Mutating a nanobody against a TY-Chap N-terminal domain-containing protein

The starting design was a nanobody (VHH) modelled against the strands and adjoining loops of a TY-Chap N-terminal domain-containing protein from Micrococcales. All structures and binding outcomes here came from computation, and none was measured.

Target sequence, possibly one domain of the protein: MTDPWGATRVELERRLRSLLTGQALVLSEPDSEASASPRGFFARRGRRPVPVRYVQFLRLEDALVVECVSDAYWPSMATEQKAELVAAGWHEPNTLREYPTENLVRSFDLEAAPDAAVAAVRALITLGCDPGSRWTWAEIVD

Starting nanobody: QVQLQESGGGLVQPGGSLRLSCAASGTNLGKFITGWYRQAPGKERELVASINYFGGTKYAESVEGRFTISRDNVKNTLYLQMNSLKPEDTAMYYCRDSFSTSWGQGTQVTVSS

Predicted complex (target, then binder):
Amino acid sequence: MTDPWGATRVELERRLRSLLTGQALVLSEPDSEASASPRGFFARRGRRPVPVRYVQFLRLEDALVVECVSDAYWPSMATEQKAELVAAGWHEPNTLREYPTENLVRSFDLEAAPDAAVAAVRALITLGCDPGSRWTWAEIVD
Amino acid sequence: QVQLQESGGGLVQPGGSLRLSCAASGTNLGKFITGWYRQAPGKERELVASINYFGGTKYAESVEGRFTISRDNVKNTLYLQMNSLKPEDTAMYYCRDSFSTSWGQGTQVTVSS
């Protein structure tokens, strides 16, 4: 049976293994602002980012920290989606004392890059993401 | 070594404005959620405003509509524009990214009533 997230998971694992200390990786849905309908002639357009679903990773000296977007930044998140993430081991925002964040967060040992990739893919599935989306991959280096 | 340096605090009258700055070195502020926190004497530190990688923002209920967080990725600097200041905004203000487990010295904001 074909795993529709398999290619994404393998690519995540590959990129996580190549991160250096202090570097980050962001995997996000495409920016939907480019596809937004035109506003009316009189609209006052503030620069409000469109909420996107995403996961991000930070390589620390001895850990990989993984964040999953929360209802703070993706308000469409259902209560049951958040509960499912927590049941899967994600810490609620600001409850992991050593890594306070407004996102959901997990920490993995460096050698556990495959587990981090699996956790991230499962989070995207829980959020209802489509593996066929044109996912954006951004590596943030210093 | 990650270093965050807060500045821009001061003494201001109620209704006044201040702009806080947080200059970062040793890290790229755009990597993670970064934000401003504050602590009044005898109180717990609380989130004031945060901004994520995509520019999405969250504000404490008590400051929404009055404070604006922003980030300049070229200058690697986080800002907090504070308008319509109230005595209850008096506190030490700190910037922080999600990665840092320690706090800097902060910058004092005092709103005299």
């Amino acid at each position: 049976m074909t795993d529709p997230w398999g290619a994404t998971r393998v690519e995540l694992e590959r990129r996580l293994r190549s991160l250096l200390t202090g570097q980050a990786l962001v995997l996000s849905e495409p920016d939907s602002e480019a596809s937004a309908s035109p506003r009316g002639f009189f609209a006052r357009r503030g620069r409000r980012p469109v909420p996107v679903r995403y996961v991000q990773f930070l390589r620390l000296e001895d850990a990989l920290v993984v964040e999953c977007v929360s209802d703070a930044y993706w308000p469409s998140m259902a209560t049951e989606q958040k509960a499912e993430l927590v049941a899967a081991g994600w810490h609620e925002p600001n409850t992991l004392r050593e890594y306070p964040t407004e996102n959901l967060v997990r920490s993995f040992d460096l050698e556990a890059a495959p587990d981090a990739a699996v956790a991230a893919v499962r989070a995207l599935i829980t959020l209802g993401c489509d593996p066929g989306s044109r996912w954006t991959w951004a590596e943030i280096v210093d | 070594q990650v270093q965050l340096q807060e500045s821009g605090g001061g003494l201001v009258q109620p209704g006044g404005s201040l702009r806080l700055s947080c200059a970062a070195s040793g890290t790229n502020l755009g990597k993670f959620i970064t934000g401003w926190y504050r602590q009044a004497p005898g109180k717990e530190r609380e989130l004031v405003a945060s901004i994520n990688y995509f520019g999405g923002t969250k504000y404490a209920e008590s400051v929404e509509g009055r404070f604006t967080i922003s980030r300049d990725n070229v200058k690697n600097t986080l800002y907090l524009q504070m308008n319509s200041l109230k005595p209850e905004d008096t506190a030490m203000y700190y910037c922080r990214d999600s990665f840092s487990t320690s706090w800097g010295q902060g910058t004092q904001v005092t709103v005299s009533s």

Numbering runs sequentially along each chain and follows no antibody scheme. In CDR1, Lys31 formed a salt bridge with target Asp142, Phe32 lay against target Leu58, and Ile33 met target Tyr73 and Asn103. In CDR2, Tyr53 and Phe54 covered the strands around target Val26, while Ser50, Asn52 and Lys58 gathered at target Ala72 and Tyr73. CDR3 followed the target loop from Glu98 to Pro100 and set its Phe99 against target Leu58 and Leu60. Each step was made on the best design so far, called the parent.

1. When K31W and S98R were put into the binder, predicted affinity for the target fell. Binder Lys31 had paired with target Asp142, hydrogen-bonded to the Gly22 backbone and rested on Ile140. Binder Ser98 had touched target Tyr99 and bonded to the Pro100 backbone. Tryptophan cannot keep a salt bridge and arginine needs far more room than serine, but the variant could not be placed reliably, so neither explanation was confirmed. The starting design remained the parent.

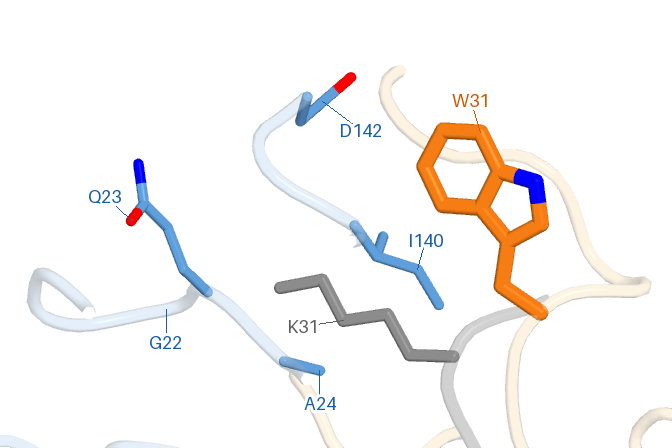
K31W, with the old side chain in gray, the new one in orange, and target residues including Gly22, Ile140 and Asp142 in blue. Each close-up shows one of several predicted models, with close polar atoms joined by dashes; the discussion ignores those that don't recur across predictions.

2. For the N52L and Y53N variant, the computed strength of binding shrank. In the parent, Asn52 lay against target Tyr73, and Tyr53 covered target Val26 and Ile140. No dependable pose emerged. A small polar asparagine would probably cover that hydrophobic patch poorly, though removing the amide at position 52 may also have mattered. Both mutations were dropped.

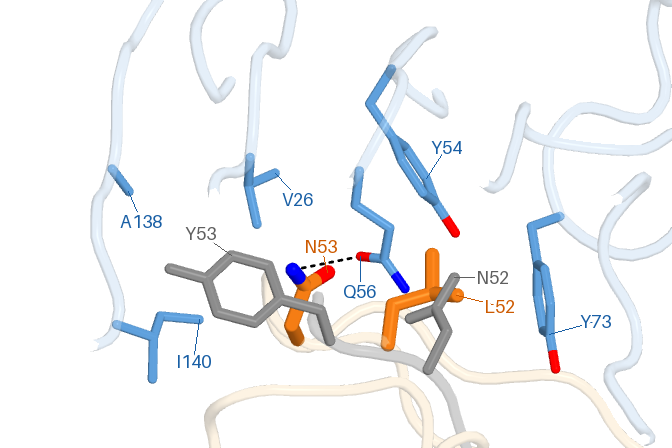
N52L and Y53N, shown with target Val26, Tyr54, Tyr73 and Ile140.

3. Following N52V and T101Y, the modelled complex showed impaired binding, and the parent stood. These mutations replaced binder Asn52, beside target Tyr73, with a branched hydrophobic residue, and binder Thr101, beside target Glu98, with a large ring. The resulting arrangement was too uncertain to show which was responsible.

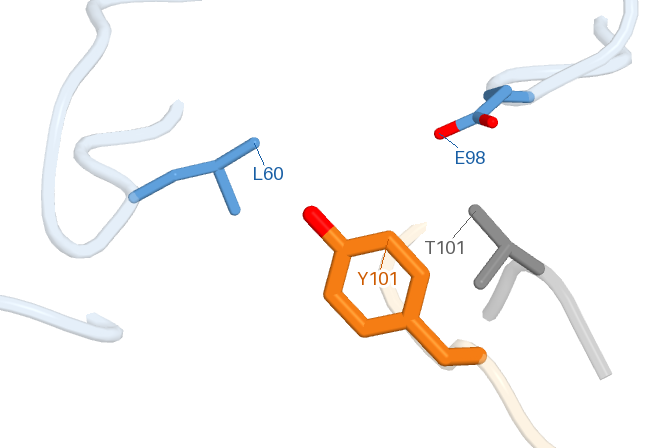
T101Y, shown with target Leu60 and Glu98.

4. Given G55M and S98F, binding was expected to be diminished. Binder Gly55 had only grazed target Pro49, while binder Ser98 had bonded to the backbone of target Pro100. Both mutations added bulk where the parent was small, which may have crowded the interface, but there was no trustworthy pose to check. Neither was kept.

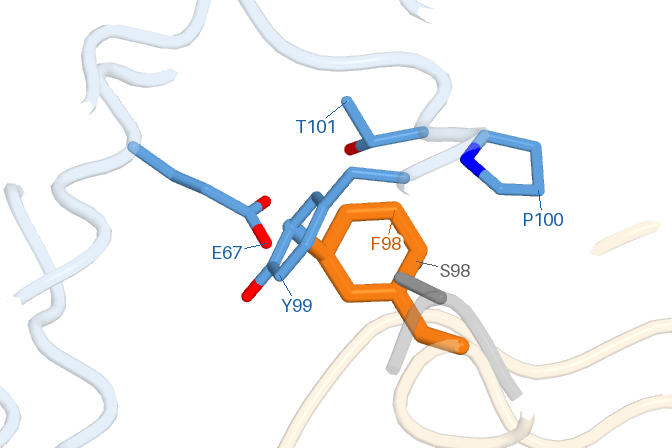
S98F, shown with target Glu67, Tyr99 and Pro100.

5. With F32T and Y53F in the binder, predicted affinity fell, and the parent was retained. The first mutation removed the ring lying on target Leu58, and the second took the hydroxyl from the ring over target Val26 and Ile140. The variant had no well-defined placement, so contacts did not explain the loss.

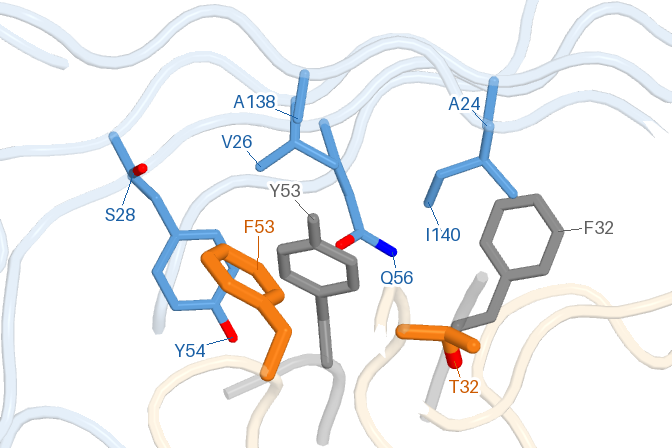
F32T and Y53F, shown with target Ala24, Val26, Gln56 and Ile140.

6. For the F32I and G56I variant, the predicted strength of binding grew greatly. Binder Gly56 had scarcely reached the target, whereas Ile56 packed against target Pro49, Pro51 and Tyr73. Binder Ile32 gave up the contact with target Leu58 and only brushed Ile140. Elsewhere, binder Ser98 exchanged target Tyr99 for Leu58, binder Tyr37 reached target Pro100, and binder Phe99 reached target Gly22. Binder Lys31 lost both its salt bridge and its hydrogen bond. A hydrophobic side chain among proline and tyrosine rings was a plausible source of the gain, although the mutations were not tested separately. This variant became the parent.

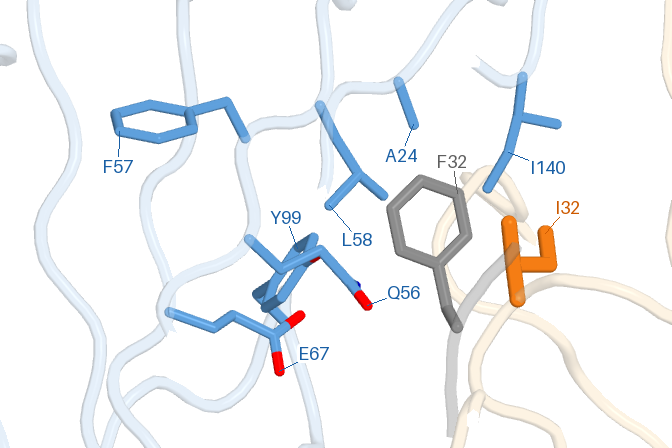
F32I, shown with target Ala24, Gln56, Leu58 and Ile140.

7. Following I32T and I33H, the complex showed improved binding in the prediction. Position 32 stayed marginal, trading a faint contact with target Ile140 for one with Gln56. Binder Ile33 had sat loosely among target Tyr54, Gln56, Glu67, Tyr73 and Asn103, and His33 now hydrogen-bonded to Glu67. That polar pocket seemed to suit a polar occupant. Binder Lys58 lost its packing against target Glu102. Both mutations were carried forward.

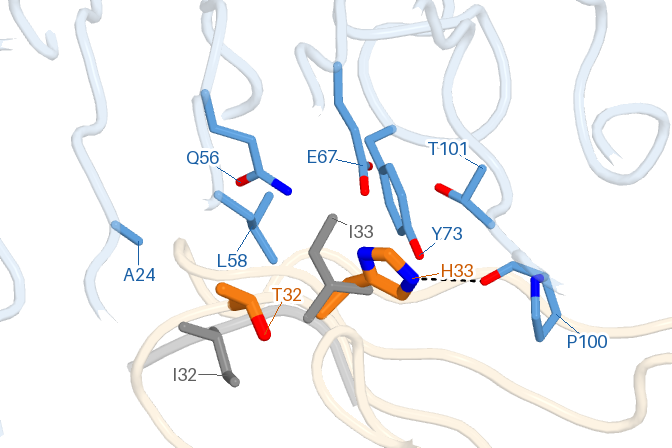
I32T and I33H, shown with target Gln56, Leu58, Glu67 and Tyr73.

8. Given T32D and K58M, the model expected weaker binding. Binder Asp32 lightly touched target Leu58 as well as Gln56, and binder Met58 kept the contact with target Ala72 while adding Glu102. Binder Lys31 gained a backbone hydrogen bond to target Gln56, and binder Ser98 regained target Tyr99. These added contacts did not explain the decline. Adding a negative charge and removing a positive one may have been costly against an acidic target. The parent was unchanged.

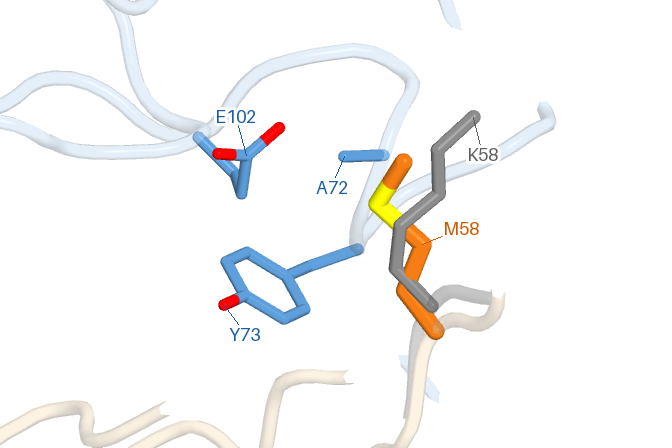
K58M, shown with target Ala72, Tyr73 and Glu102.

9. When H33D and F54H were introduced, predicted affinity rose. Binder Asp33 replaced the histidine's bond to target Glu67 with hydrogen bonds to Gln56 and Asn103, though it sat close to the like charge of Glu67. Binder His54 lost the phenylalanine's contact with target Val26, kept those with Ser28, Val52 and Tyr54, and added a hydrogen bond to Ser28. Together, the new bonds apparently outweighed any repulsion. This variant became the parent.

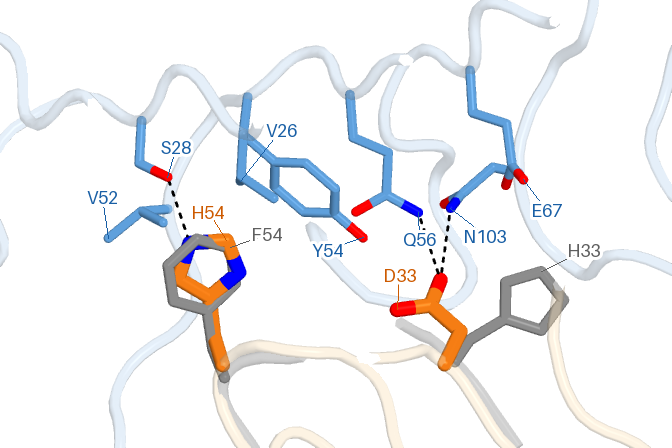
H33D and F54H, shown with target Ser28, Tyr54, Gln56, Glu67 and Asn103.

10. For the D33L and H54I variant, computed binding strength shrank sharply. Neither hydrocarbon side chain could reproduce the parent's hydrogen bonds to target Gln56, Asn103 and Ser28. Their loss was a likely cause, inferred from chemistry alone because no reliable complex was obtained. Both mutations were discarded.

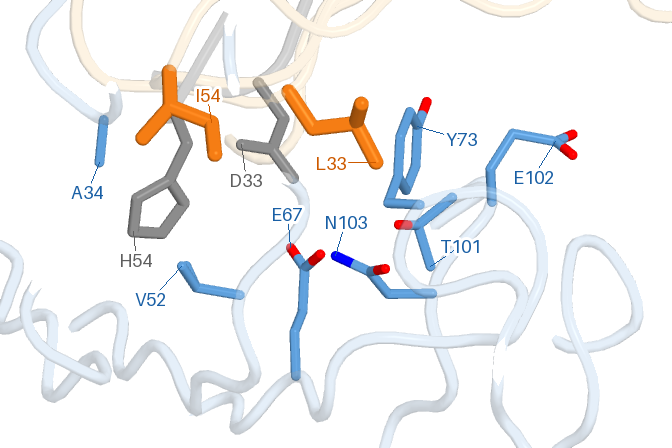
D33L and H54I, shown with target Val52, Glu67, Tyr73 and Asn103.

11. Following N52L and G55I, modelled binding was severely impaired, and the parent stayed. Binder Asn52 had by now been hydrogen-bonding to target Tyr54 as well as lying against Tyr73, and binder Gly55 had skimmed target Pro49. Leucine lacks the amide for that bond, and isoleucine may have strained the CDR2 turn. The variant's position on the target was unresolved.

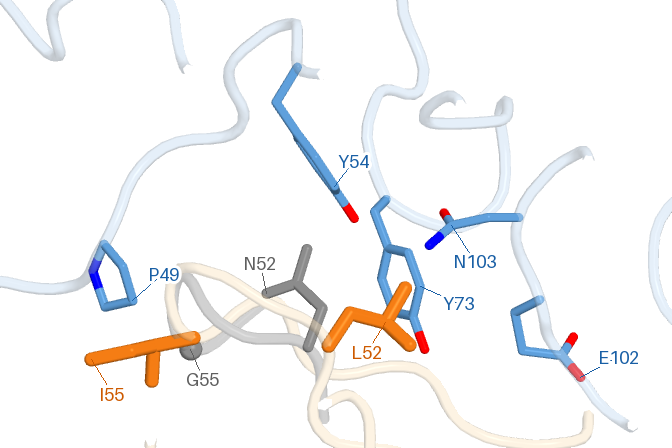
N52L and G55I laid onto the earlier design's pose, with target Pro49, Tyr54 and Tyr73.

12. Given D33I and F99Y, expected binding was greatly diminished. Binder Ile33 leaned on target Tyr73 in place of bonding to Gln56 and Asn103. Binder Tyr99 still met target Ala24 and Leu58, but no longer Gly22, Gln23 or Leu60. Binder Arg96 also lost its bond to the target Glu98 backbone, and binder Ser98 came off target Leu58. The pair made a polar site greasier and a largely hydrophobic site more polar, and either could have hurt. Neither was kept.

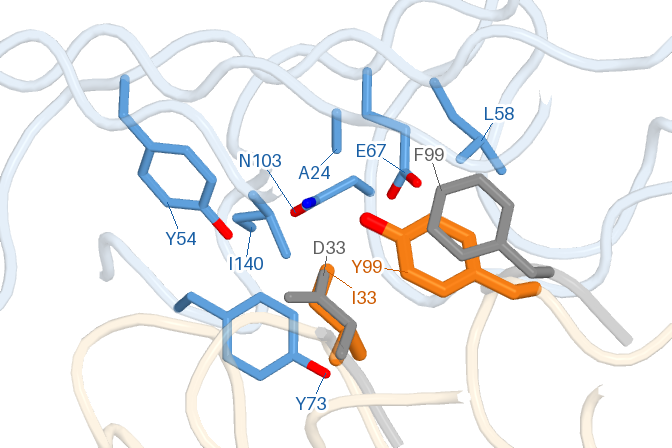
D33I and F99Y, shown with target Ala24, Leu58, Tyr73 and Asn103.

13. When I51F and R96L went into the binder, predicted affinity roughly held. Either residue at position 51 made only glancing contact with target Tyr73. Binder Leu96 preserved the packing on target Pro100 but lost the arginine's bond to the Glu98 backbone, while binder Tyr37 gained a hydrogen bond to target Glu102. The lost bond thus appeared either dispensable or compensated. With no clear gain, the parent was retained.

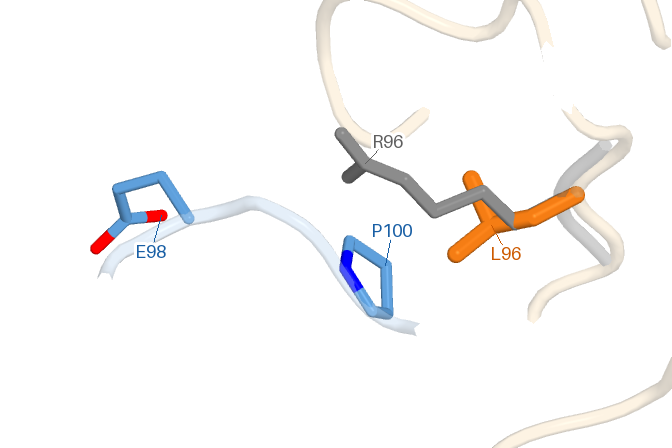
R96L, shown with target Glu98 and Pro100.

14. For the D33I and H54F variant, predicted binding strength shrank greatly, and the parent stood. Both positions had returned to their starting residues. Binder Ile33 rested on target Tyr73 and binder Phe54 recovered target Val26, but the hydrogen bonds to target Gln56, Asn103 and Ser28 disappeared. So did the bond from binder Arg96 to target Glu98 and the contact of binder Trp103 with target Pro100. As in step 10, hydrophobic residues seemed a poor substitute for this polar pair.

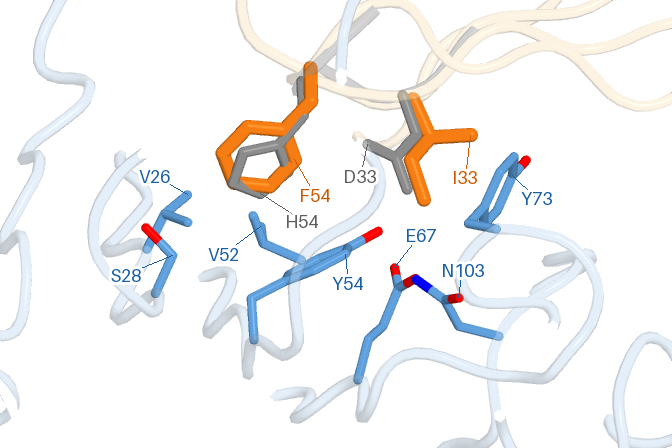
D33I and H54F, shown with target Val26, Ser28, Tyr73 and Asn103.

15. Following N52H and F99Y, the complex showed strongly impaired binding in the model. Binder Asn52 had engaged target Tyr54 and Tyr73, and binder Phe99 had spanned target Gly22 to Ala24, Leu58 and Leu60. Both replacements were larger and may have fitted poorly, but without a credible pose the cause remained open. Neither was adopted.

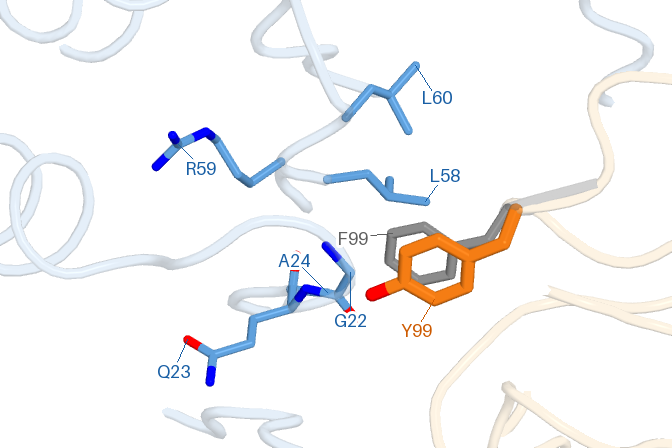
F99Y laid onto the earlier design's pose, with target Gly22, Ala24, Leu58 and Leu60.

The best design was the one made in step 9. It differed from the start by F32T, I33D, F54H and G56I, was predicted to bind far better, and had a confidently modelled interface.

Final nanobody: QVQLQESGGGLVQPGGSLRLSCAASGTNLGKTDTGWYRQAPGKERELVASINYHGITKYAESVEGRFTISRDNVKNTLYLQMNSLKPEDTAMYYCRDSFSTSWGQGTQVTVSS

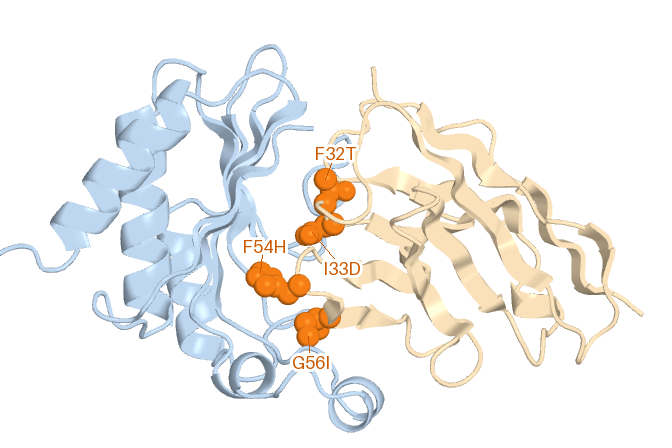
The whole final complex, with the target in pale blue, the binder in pale orange, and side chains that differ from the start as orange spheres.

Against this target, the predictions favored hydrogen-bonding side chains at binder positions 33 and 54: aspartate facing target Gln56 and Asn103, and histidine facing target Ser28. Around them they favored hydrophobic cover, with binder Ile56 on target Pro49 to Pro51 and Tyr73, binder Tyr53 on target Val26 and Ile140, and binder Phe99 on the patch around target Ala24 and Leu58. Binder Tyr37, Arg96 and Trp103 surrounded target Pro100, binder Ser50 bonded to target Tyr73, and binder Lys58 formed a salt bridge with target Glu102. Neither a ring at binder position 32 nor the original Lys31 salt bridge was required.

The predictions favored keeping binder Asn52, Gly55, Ser98 and Phe99, since every variant that replaced one fared worse. They also argued against aliphatic residues at position 33, a return to hydrophobic residues at both 33 and 54, and the combined acidic shift at 32 and 58. Because mutations always came in pairs, each preference at a single position remained an inference.